# Editing an antibody Fv against a Bacteriovorax PF08818 domain protein

The starting design was an antibody Fv set against a helical face and the neighboring loops of a PF08818 domain protein from Bacteriovorax sp. BSW11_IV. All structures and binding changes described here were computed, not measured.

Target: MPTTFASEDIETKKIEYLLNSIEKSGATFERNGSTHKASEAKGHLAFKLQKATSMFLFFGPKKEIKASEFIEKIASKSSTTGEPYYIITAEGKKELGPWLTEKLKEYSN

Starting design: VH: QVQLQESGPGLVKPSQTLSLTCTVSGYSITDGIALNWIRQHPGKGLEWIGYIRYSGSTNYNPSLKSRVTISRDTSKNQFSLKLSSVTAADTAVYYCARTDLDFLYWGQGTLVTVSS VL: DVVMTQSPLSLPVTLGQPASISCRSSQSLGSSSSYLLLEWFQQRPGQSPRLLIYGAPFRASGVPDRFSGSGSGTDFTLKISRVEAEDVGVYYCYQFGKRQLTFGQGTKLEIK

This is the structural model for those sequences.
Amino acid sequence: MPTTFASEDIETKKIEYLLNSIEKSGATFERNGSTHKASEAKGHLAFKLQKATSMFLFFGPKKEIKASEFIEKIASKSSTTGEPYYIITAEGKKELGPWLTEKLKEYSN
Amino acid sequence: QVQLQESGPGLVKPSQTLSLTCTVSGYSITDGIALNWIRQHPGKGLEWIGYIRYSGSTNYNPSLKSRVTISRDTSKNQFSLKLSSVTAADTAVYYCARTDLDFLYWGQGTLVTVSS
Amino acid sequence: DVVMTQSPLSLPVTLGQPASISCRSSQSLGSSSSYLLLEWFQQRPGQSPRLLIYGAPFRASGVPDRFSGSGSGTDFTLKISRVEAEDVGVYYCYQFGKRQLTFGQGTKLEIK
Repeated sequence: MPTTFASEDIETKKIEYLLNSIEKSGATFERNGSTHKASEAKGHLAFKLQKATSMFLFFGPKKEIKASEFIEKIASKSSTTGEPYYIITAEGKKELGPWLTEKLKEYSN
Repeated sequence: QVQLQESGPGLVKPSQTLSLTCTVSGYSITDGIALNWIRQHPGKGLEWIGYIRYSGSTNYNPSLKSRVTISRDTSKNQFSLKLSSVTAADTAVYYCARTDLDFLYWGQGTLVTVSS
Repeated sequence: DVVMTQSPLSLPVTLGQPASISCRSSQSLGSSSSYLLLEWFQQRPGQSPRLLIYGAPFRASGVPDRFSGSGSGTDFTLKISRVEAEDVGVYYCYQFGKRQLTFGQGTKLEIK
């Protein structure tokens, strides 16, 4: 049986889009009261995702993680403190989860 | 505040089963995390024994797998280690630890000596 | 089985001098050079371990910038640019990317 995929699926592409949106924003990000540049925020969230999938935290034995699950379980708040993550733009400080949810809606192609 | 506290006998005879319990406070052990047992041999480094996930599924160090059982009691918010057929090589400080996505929370550690 | 090998196992350092600790895995860790499934822990005397470095270059919250990490594939390094008295303790590398969670043997850092 031929395989039609080269190891990438639509949910993986959505998650890559979200991580790239963080980096491309050029915004400042706040985690537990400390600020971080966009590349560091992207790296932190990518590391959390890899840790969760490696240890099957939150996702059980599923091979595919949905972008909505990434936002909810990985990208929205610190598991250390329970505090939301924030993005700081010229328009002000906003919770990262809702911001990423809006970015996900933009991924319509 | 999240806290983990190990309890159990400090002395175990060879060939017996080492049994430890970790009492967790400050969060539910069914929340989406993993609960580990890790040990540190005298004058040596850390060795991961295994973990039990929030779902109840387990994963064990392959070198110990035949002797290890990790279980939980969700009603008491506790999880436990049983290590069978112990020898002096199992003498160590035993830690319970919580893995979440940002951090690994460690208990205080409890010394277990395996001696005749 | 994944084996993590640290060197040196004992590291006496003069205050104010740099220190470097190597960790080698028996298998390649992760598919991205920027996001290794590897962490560095510090265990001060009489204390539980604490996280220093994750994902190769990232410092954990509250860790001074004199600590840095690097590496790829099978070879990883923790550096302290200028050792202070509070840095005494044992340093461990730790991997979790191969269905096993494995610590290195530890490196005992002492002031000489």

Numbering is sequential along each chain. Binder residues are marked VH or VL, and unmarked residues belong to the target.

The light chain lay along the helix spanning G43 to M55, with several side chains around F47. CDR-H3 reached between that helix and the loop holding S79 and T80, while CDR-H2 met the hydrophobic stretch from M55 to F58.

## 1. VH T99S, VH L101F, VL F58N

VH T99 rested on M55, VH L101 nestled among K48, A52, L57, F58 and I74, and VL F58 covered G43. The predicted effect of the edits was strongly unfavorable. No reliable pose emerged, so contacts could not explain the result, although a rigid ring may have fitted poorly in the leucine's enclosed site.

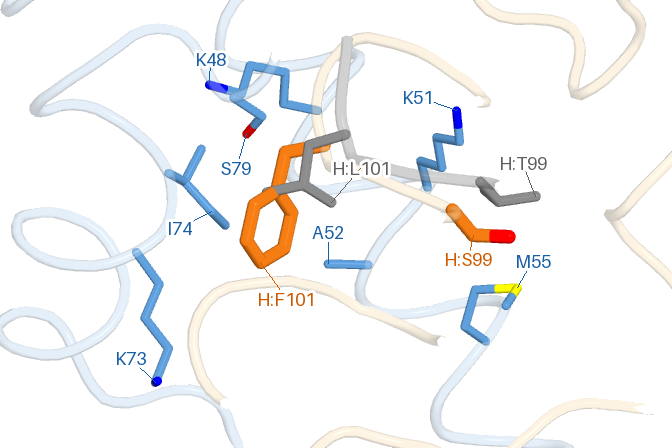
VH L101F and VH T99S near target K48, A52, M55 and I74, with old side chains gray, new ones orange and target residues blue. Only one of the repeated predictions is pictured each time, with dashes for its possible hydrogen bonds; the description keeps to bonds found in a majority of the models.

## 2. VH A34V, VL L38W, VL F58N, VL F96D

VL F96 lay against F47, K51 and M55, and VL F58 against G43. VH A34 grazed M55 and L57, while VL L38 had no lasting contact. The edits yielded a binder predicted to grip less firmly than the starting design.

VL D96 formed a salt bridge with K51, but VL N58 left G43, and CDR-H2 lost contacts with M55 and F56. The new charge pair may not have repaid the lost nonpolar contact.

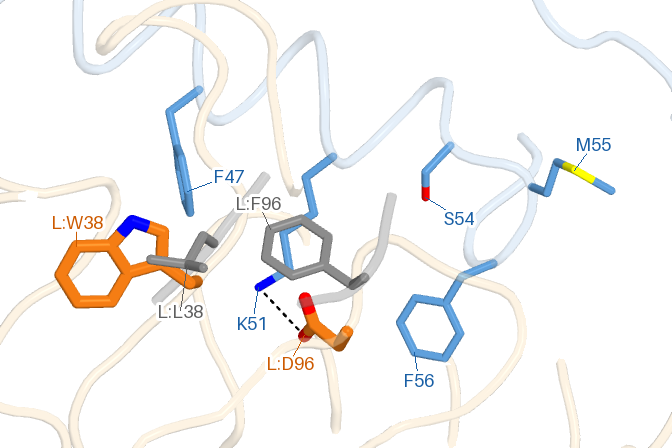
VL F96D and VL L38W with target F47, K51, S54 and M55.

## 3. VH A34L, VH R53S, VH Y54S, VL G97L

VH R53 hydrogen-bonded to the M55 backbone and leaned on F56, and VH Y54 covered L57 and F58. VH A34 and VL G97 made only glancing contacts. Predicted binding held about steady, and the starting design was retained.

Both serines lost touch with the target, whereas VH L34 reached M55 and L57. The added hydrophobic contact may have offset the losses.

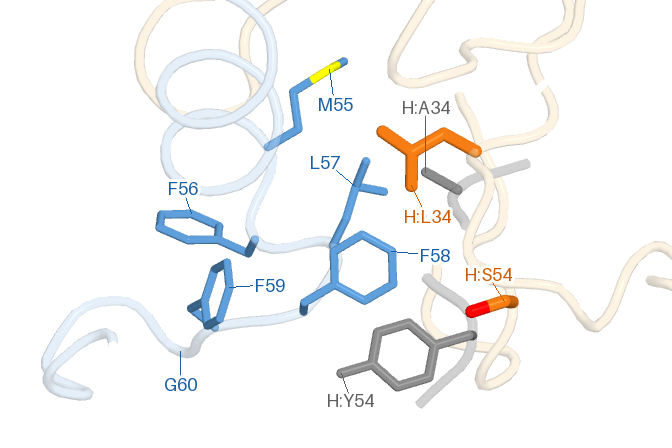
VH Y54S and VH A34L with target M55, F56, L57 and F58.

## 4. VH G32F, VH A34L, VL S31K

VH G32 and VH A34 only skimmed the M55 to F58 stretch, and VL S31 made no lasting contact. In the model this variant looked like an improvement, and it became the best design so far.

The pose shifted. VH F32 met A52, M55, F56 and K73, VH L34 settled on M55, and VH Y27 reached T81 and G82, while VL K31 stayed unengaged. Larger CDR-H1 side chains probably covered hydrophobic surface that glycine and alanine could not, though CDR-H2 gave up some contacts.

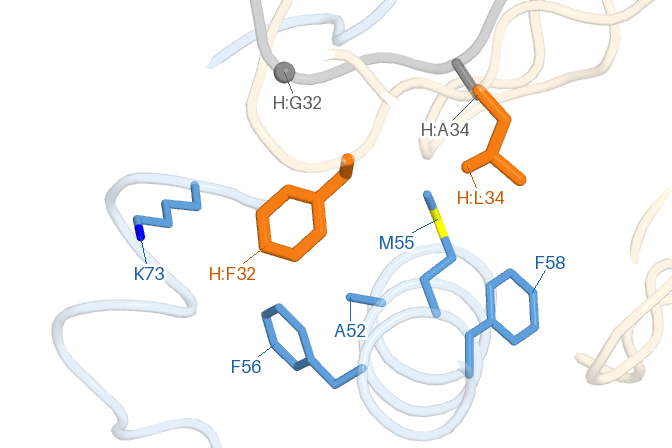
VH G32F and VH A34L with target A52, M55, F56 and K73, the old binder laid onto the new pose.

## 5. VL F58L

The ring of VL F58 sat over G43 in the target helix. Changing it to leucine seemed to help predicted binding, and the edit was carried forward.

VL L58 kept the G43 contact, and the salt bridge from VL E39 to K51 disappeared. These contacts did not explain the gain, though a smaller nonpolar group may sit more comfortably against the backbone that glycine leaves exposed.

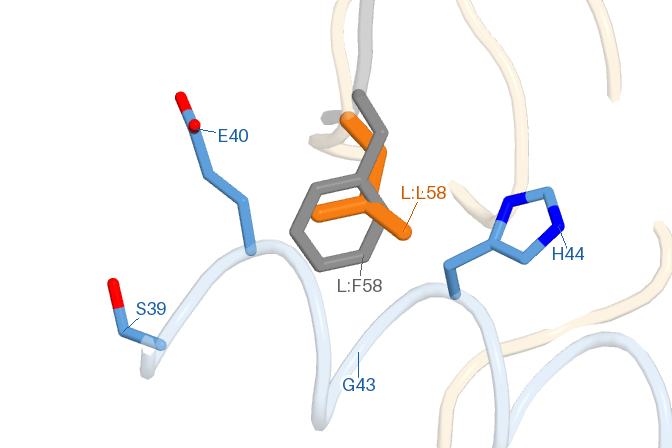
VL F58L with target E40, G43 and H44.

## 6. VH F32V, VH T99Q, VH F103D, VL Y54Q

VH F32 now touched F56, VH F103 touched H44, and VH T99 brushed K51. The framework residue VL Y54 lay on H44 and F47 and hydrogen-bonded to R31 and H44. Together, the edits were computed to be unfavorable.

VH Q99 reached F58, but VH V32 lost contact, VH D103 left H44, and VL Q54 retained only F47. Removing the aromatic cover from F56 and H44 was a plausible cause.

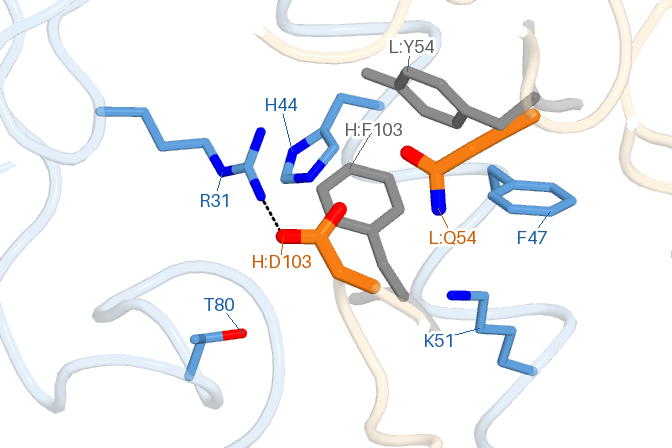
VL Y54Q and VH F103D with target R31, H44, F47 and K51.

## 7. VL Y54S

VL Y54 linked R31, H44 and F47. Serine in its place gave a binder expected to hold the target less firmly than the best design so far.

VL S54 still touched F47 but lost both hydrogen-bond partners, and VH F103 also came away from H44. This isolated edit suggested that a hydroxyl alone was insufficient without the ring that extends it toward the target.

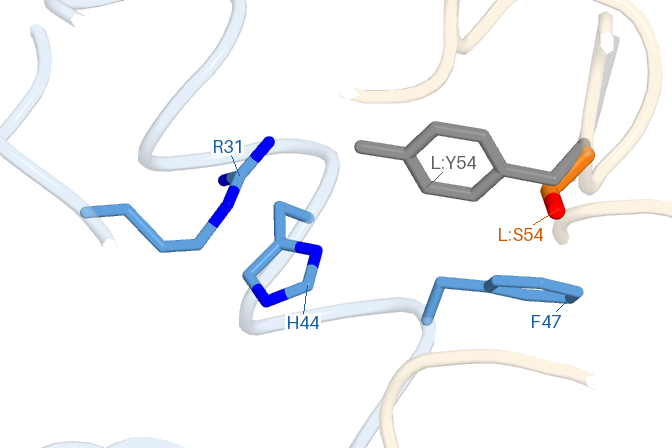
VL Y54S with target R31, H44 and F47.

## 8. VH F32Y, VH F103L, VL E39G

VH F32 contacted F56, VH F103 contacted H44, and VL E39 contacted F47. With these edits, predicted binding deteriorated sharply.

VH Y32 lay on F58 instead, VH L103 no longer reached H44, and VL G39 had no side chain to offer F47. Contacts with these three target rings were disturbed at once, so no single edit could be blamed.

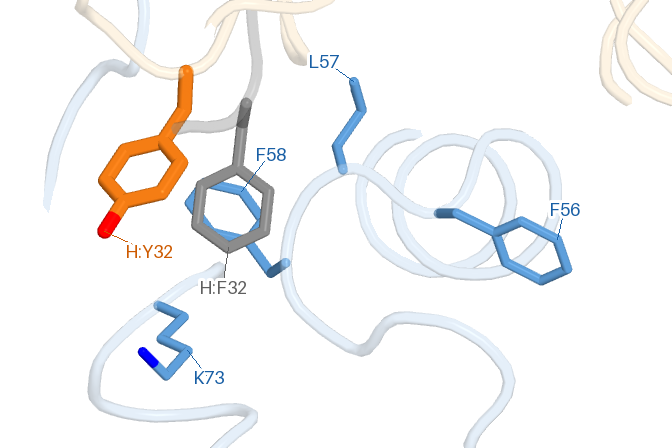
VH F32Y with target F56, L57, F58 and K73.

## 9. VH D31S, VH R53Y, VH L101V, VL G55Y

VH L101 sat against K48 and A52. VH R53 grazed F58, VL G55 grazed F47, and VH D31 was unengaged. The modelled variant looked like a large step backward.

VL Y55 gained G43, A46 and F47, and VH V101 kept the leucine's partners, yet CDR-H3 lost hydrogen bonds to K51 and T80. The β-branched valine or the bulky VL tyrosine may have unsettled that loop.

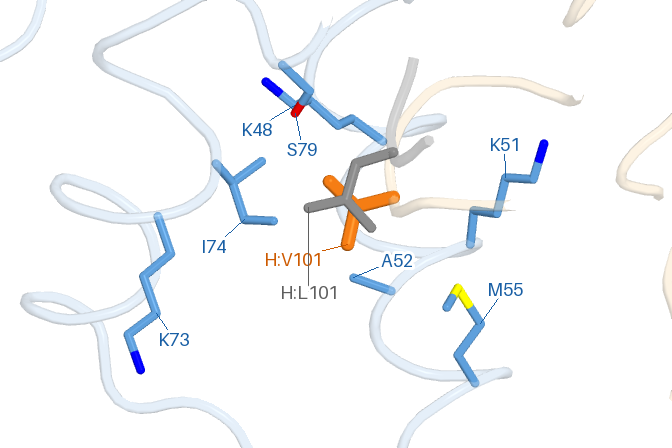
VH L101V with target K48, K51, A52 and S79.

## 10. VH F32G, VL Y35D, VL F96Y, VL K98Y

VH F32 met F56, VL Y35 spanned G43, A46 and F47, and VL F96 met K51, S54 and M55. VL K98 lightly touched L57 and F58. The changes seemed to hurt predicted binding badly.

Of the new residues, only VL Y96 stayed engaged, on F47 and K51. VL L37 and VL E39 also left F47, so loosening on both chains probably contributed.

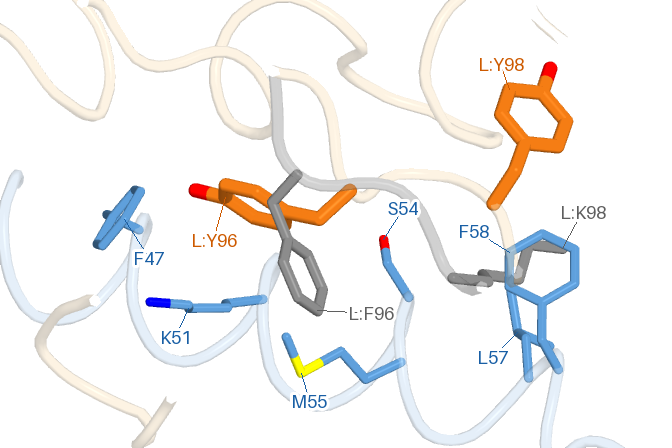
VL F96Y and VL K98Y with target F47, K51, M55 and F58.

## 11. VH T30P, VH D31E, VL Y35D, VL F96S

VH T30 and VH D31 had no lasting contacts, while VL Y35 and VL F96 lay along the helix as before. The predicted effect was favorable, and this variant became the best design so far.

VL D35 hydrogen-bonded to Q50 through its backbone, and VL S96 kept M55. VH L34 gained F56, and VH R53 regained its bond to the M55 backbone. Smaller light-chain residues may have let the heavy chain settle closer. VL Y35D also appeared in variant 10, so it did not decide the outcome alone.

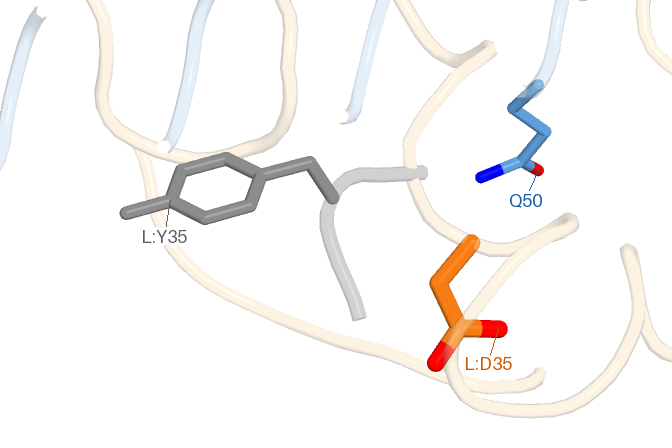
VL Y35D with target Q50, the old binder laid onto the new pose.

## 12. VH Y105I, VL L36M, VL Y54A, VL G55R

VH Y105 hydrogen-bonded to T80, and VL Y54 to H44. VL L36 contacted Q50, and VL G55 grazed F47. The resulting binder was predicted to grip far less firmly than the best design so far.

VL M36 kept a backbone bond to Q50, and VL R55 found no partner. VH I105 still touched T80 but had no hydroxyl, while VL A54 and VH F103 both left H44. New salt bridges to K51 and K73 apparently failed to compensate.

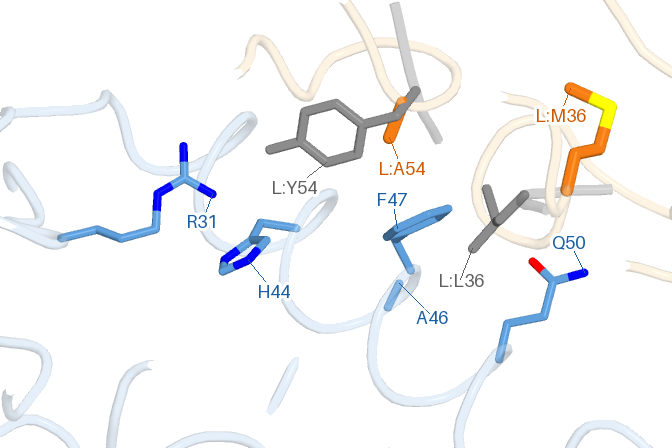
VL Y54A and VL L36M with target H44, F47 and Q50.

## 13. VH T99D, VL S34L, VL P57S, VL A60K

VH T99 only brushed K51, M55 and F56, and VL S34 brushed Q50. VL P57 and VL A60 made no lasting contact. Computed binding improved, and all four edits were carried forward.

VH D99 formed a salt bridge with K51 and pressed against F56, while VL L34 reached K42 and A46. VL S57 and VL K60 remained unengaged. The likely contributors were a carboxylate matched to the lysine and added nonpolar contact on the helix, though neither was tested alone.

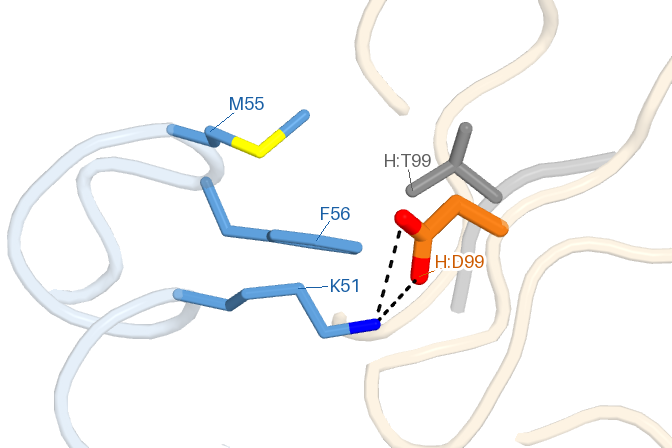
VH T99D with target K51, M55 and F56.

## 14. VH E31L, VH L34E, VH L101Y

VH L101 was now surrounded by K48, K51, A52, F56 and F58. VH L34 covered M55 and F56, and VH E31 skimmed F56 and F58. By prediction, the variant looked like a major step backward.

VH Y101 lost K48, F56 and F58, VH E34 kept only M55, and VH L31 was unengaged. An oversized ring and a charge on a hydrophobic patch could each have been costly.

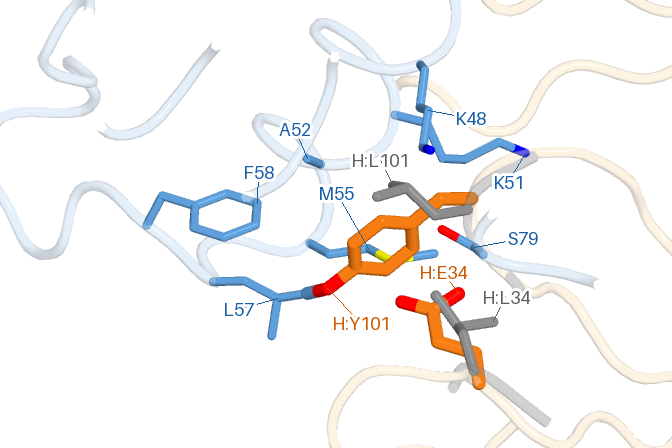
VH L101Y and VH L34E with target K48, K51, M55 and F58.

## 15. VH Y51L, VH D100S, VH Y105N

VH D100 hydrogen-bonded to S79 and T80, VH Y105 bonded to and leaned on T80, and VH Y51 grazed M55. These changes appeared to hurt modelled binding.

VH S100 preserved the hydrogen bonds and VH L51 still grazed M55, but VH N105 lost the target. Asparagine was probably too short to replace the tyrosine. VH L34 and VH D99 also slipped off F56.

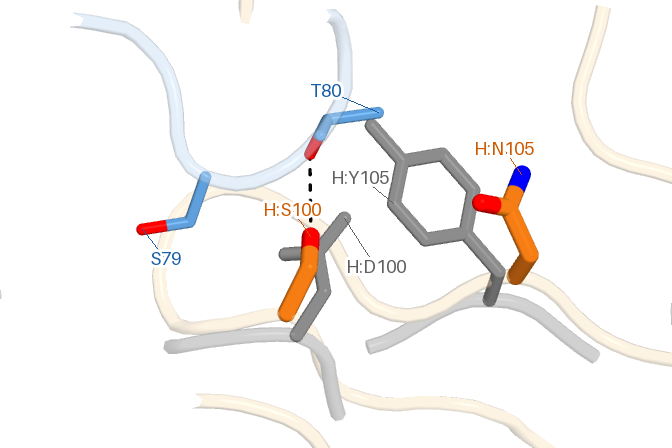
VH D100S and VH Y105N with target S79 and T80.

## 16. VH E31P, VH F103L, VL Y54H, VL S61L

VH F103 and VL Y54 both lay on H44, with the tyrosine also bonded to R31 and H44. VH E31 skimmed F56 and F58, and VL S61 skimmed S34 and H36. The edits were predicted to be strongly unfavorable.

The pose shifted. VL L61 gained H36, but VH L103 lost contact and VL H54 retained only F47. Histidine's shorter ring apparently could not replace tyrosine, and H44 again lost both aromatic partners.

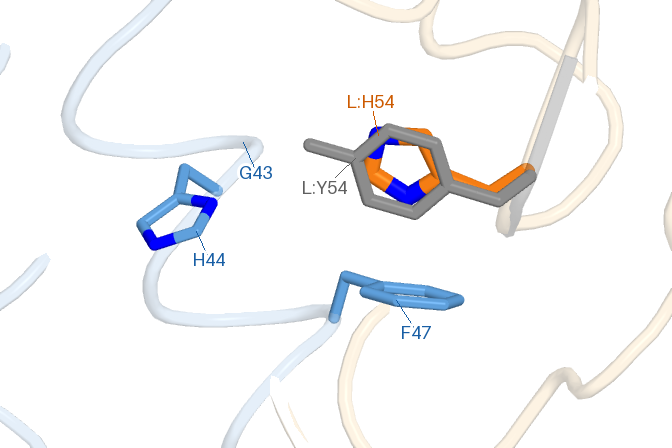
VL Y54H with target G43, H44 and F47, the old binder laid onto the new pose.

## The final design and what the target wants

Variant 13 was the best overall, combining its own edits with those of variants 4, 5 and 11. It had a confidently modelled interface and was predicted to bind far better than the starting design.

Final design: VH: QVQLQESGPGLVKPSQTLSLTCTVSGYSIPEFILLNWIRQHPGKGLEWIGYIRYSGSTNYNPSLKSRVTISRDTSKNQFSLKLSSVTAADTAVYYCARDDLDFLYWGQGTLVTVSS VL: DVVMTQSPLSLPVTLGQPASISCRSSQSLGKSSLDLLLEWFQQRPGQSPRLLIYGASLRKSGVPDRFSGSGSGTDFTLKISRVEAEDVGVYYCYQSGKRQLTFGQGTKLEIK

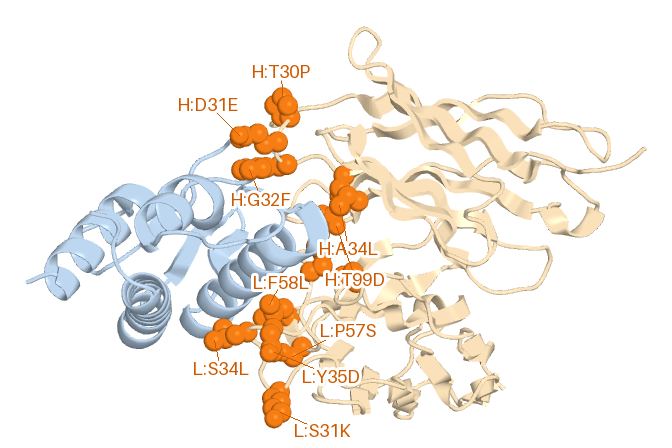
The whole final complex, with the target pale blue, the binder pale orange and side chains that differ from the start as orange spheres.

The predictions favored a CDR-H3 with leucine at VH 101, between K48, K51, A52, F56 and F58, flanked by aspartates. VH D99 paired with K51, VH D102 paired with K48, and VH D100 and VH D102 hydrogen-bonded to S79 and T80, supported at T80 by VH Y105. The M55 to F58 patch suited large nonpolar residues, namely VH F32 and VH L34.

Along the helix, the predictions favored VL Y54 and VH F103 around H44, and leucines at VL 34, 37 and 58, with small residues tolerated at VL 35 and 96. Only the preferences for tyrosine over serine at VL 54 and leucine over phenylalanine at VL 58 were isolated by single edits.

Every variant that replaced VH F32, VH L101, VH F103, VH Y105 or VL Y54 was predicted to bind worse, so these side chains appeared best kept. The predictions also argued against trading nonpolar contacts or hydrogen bonds for extra salt bridges: the pairing of VL E39 with K51 returned repeatedly in weaker variants.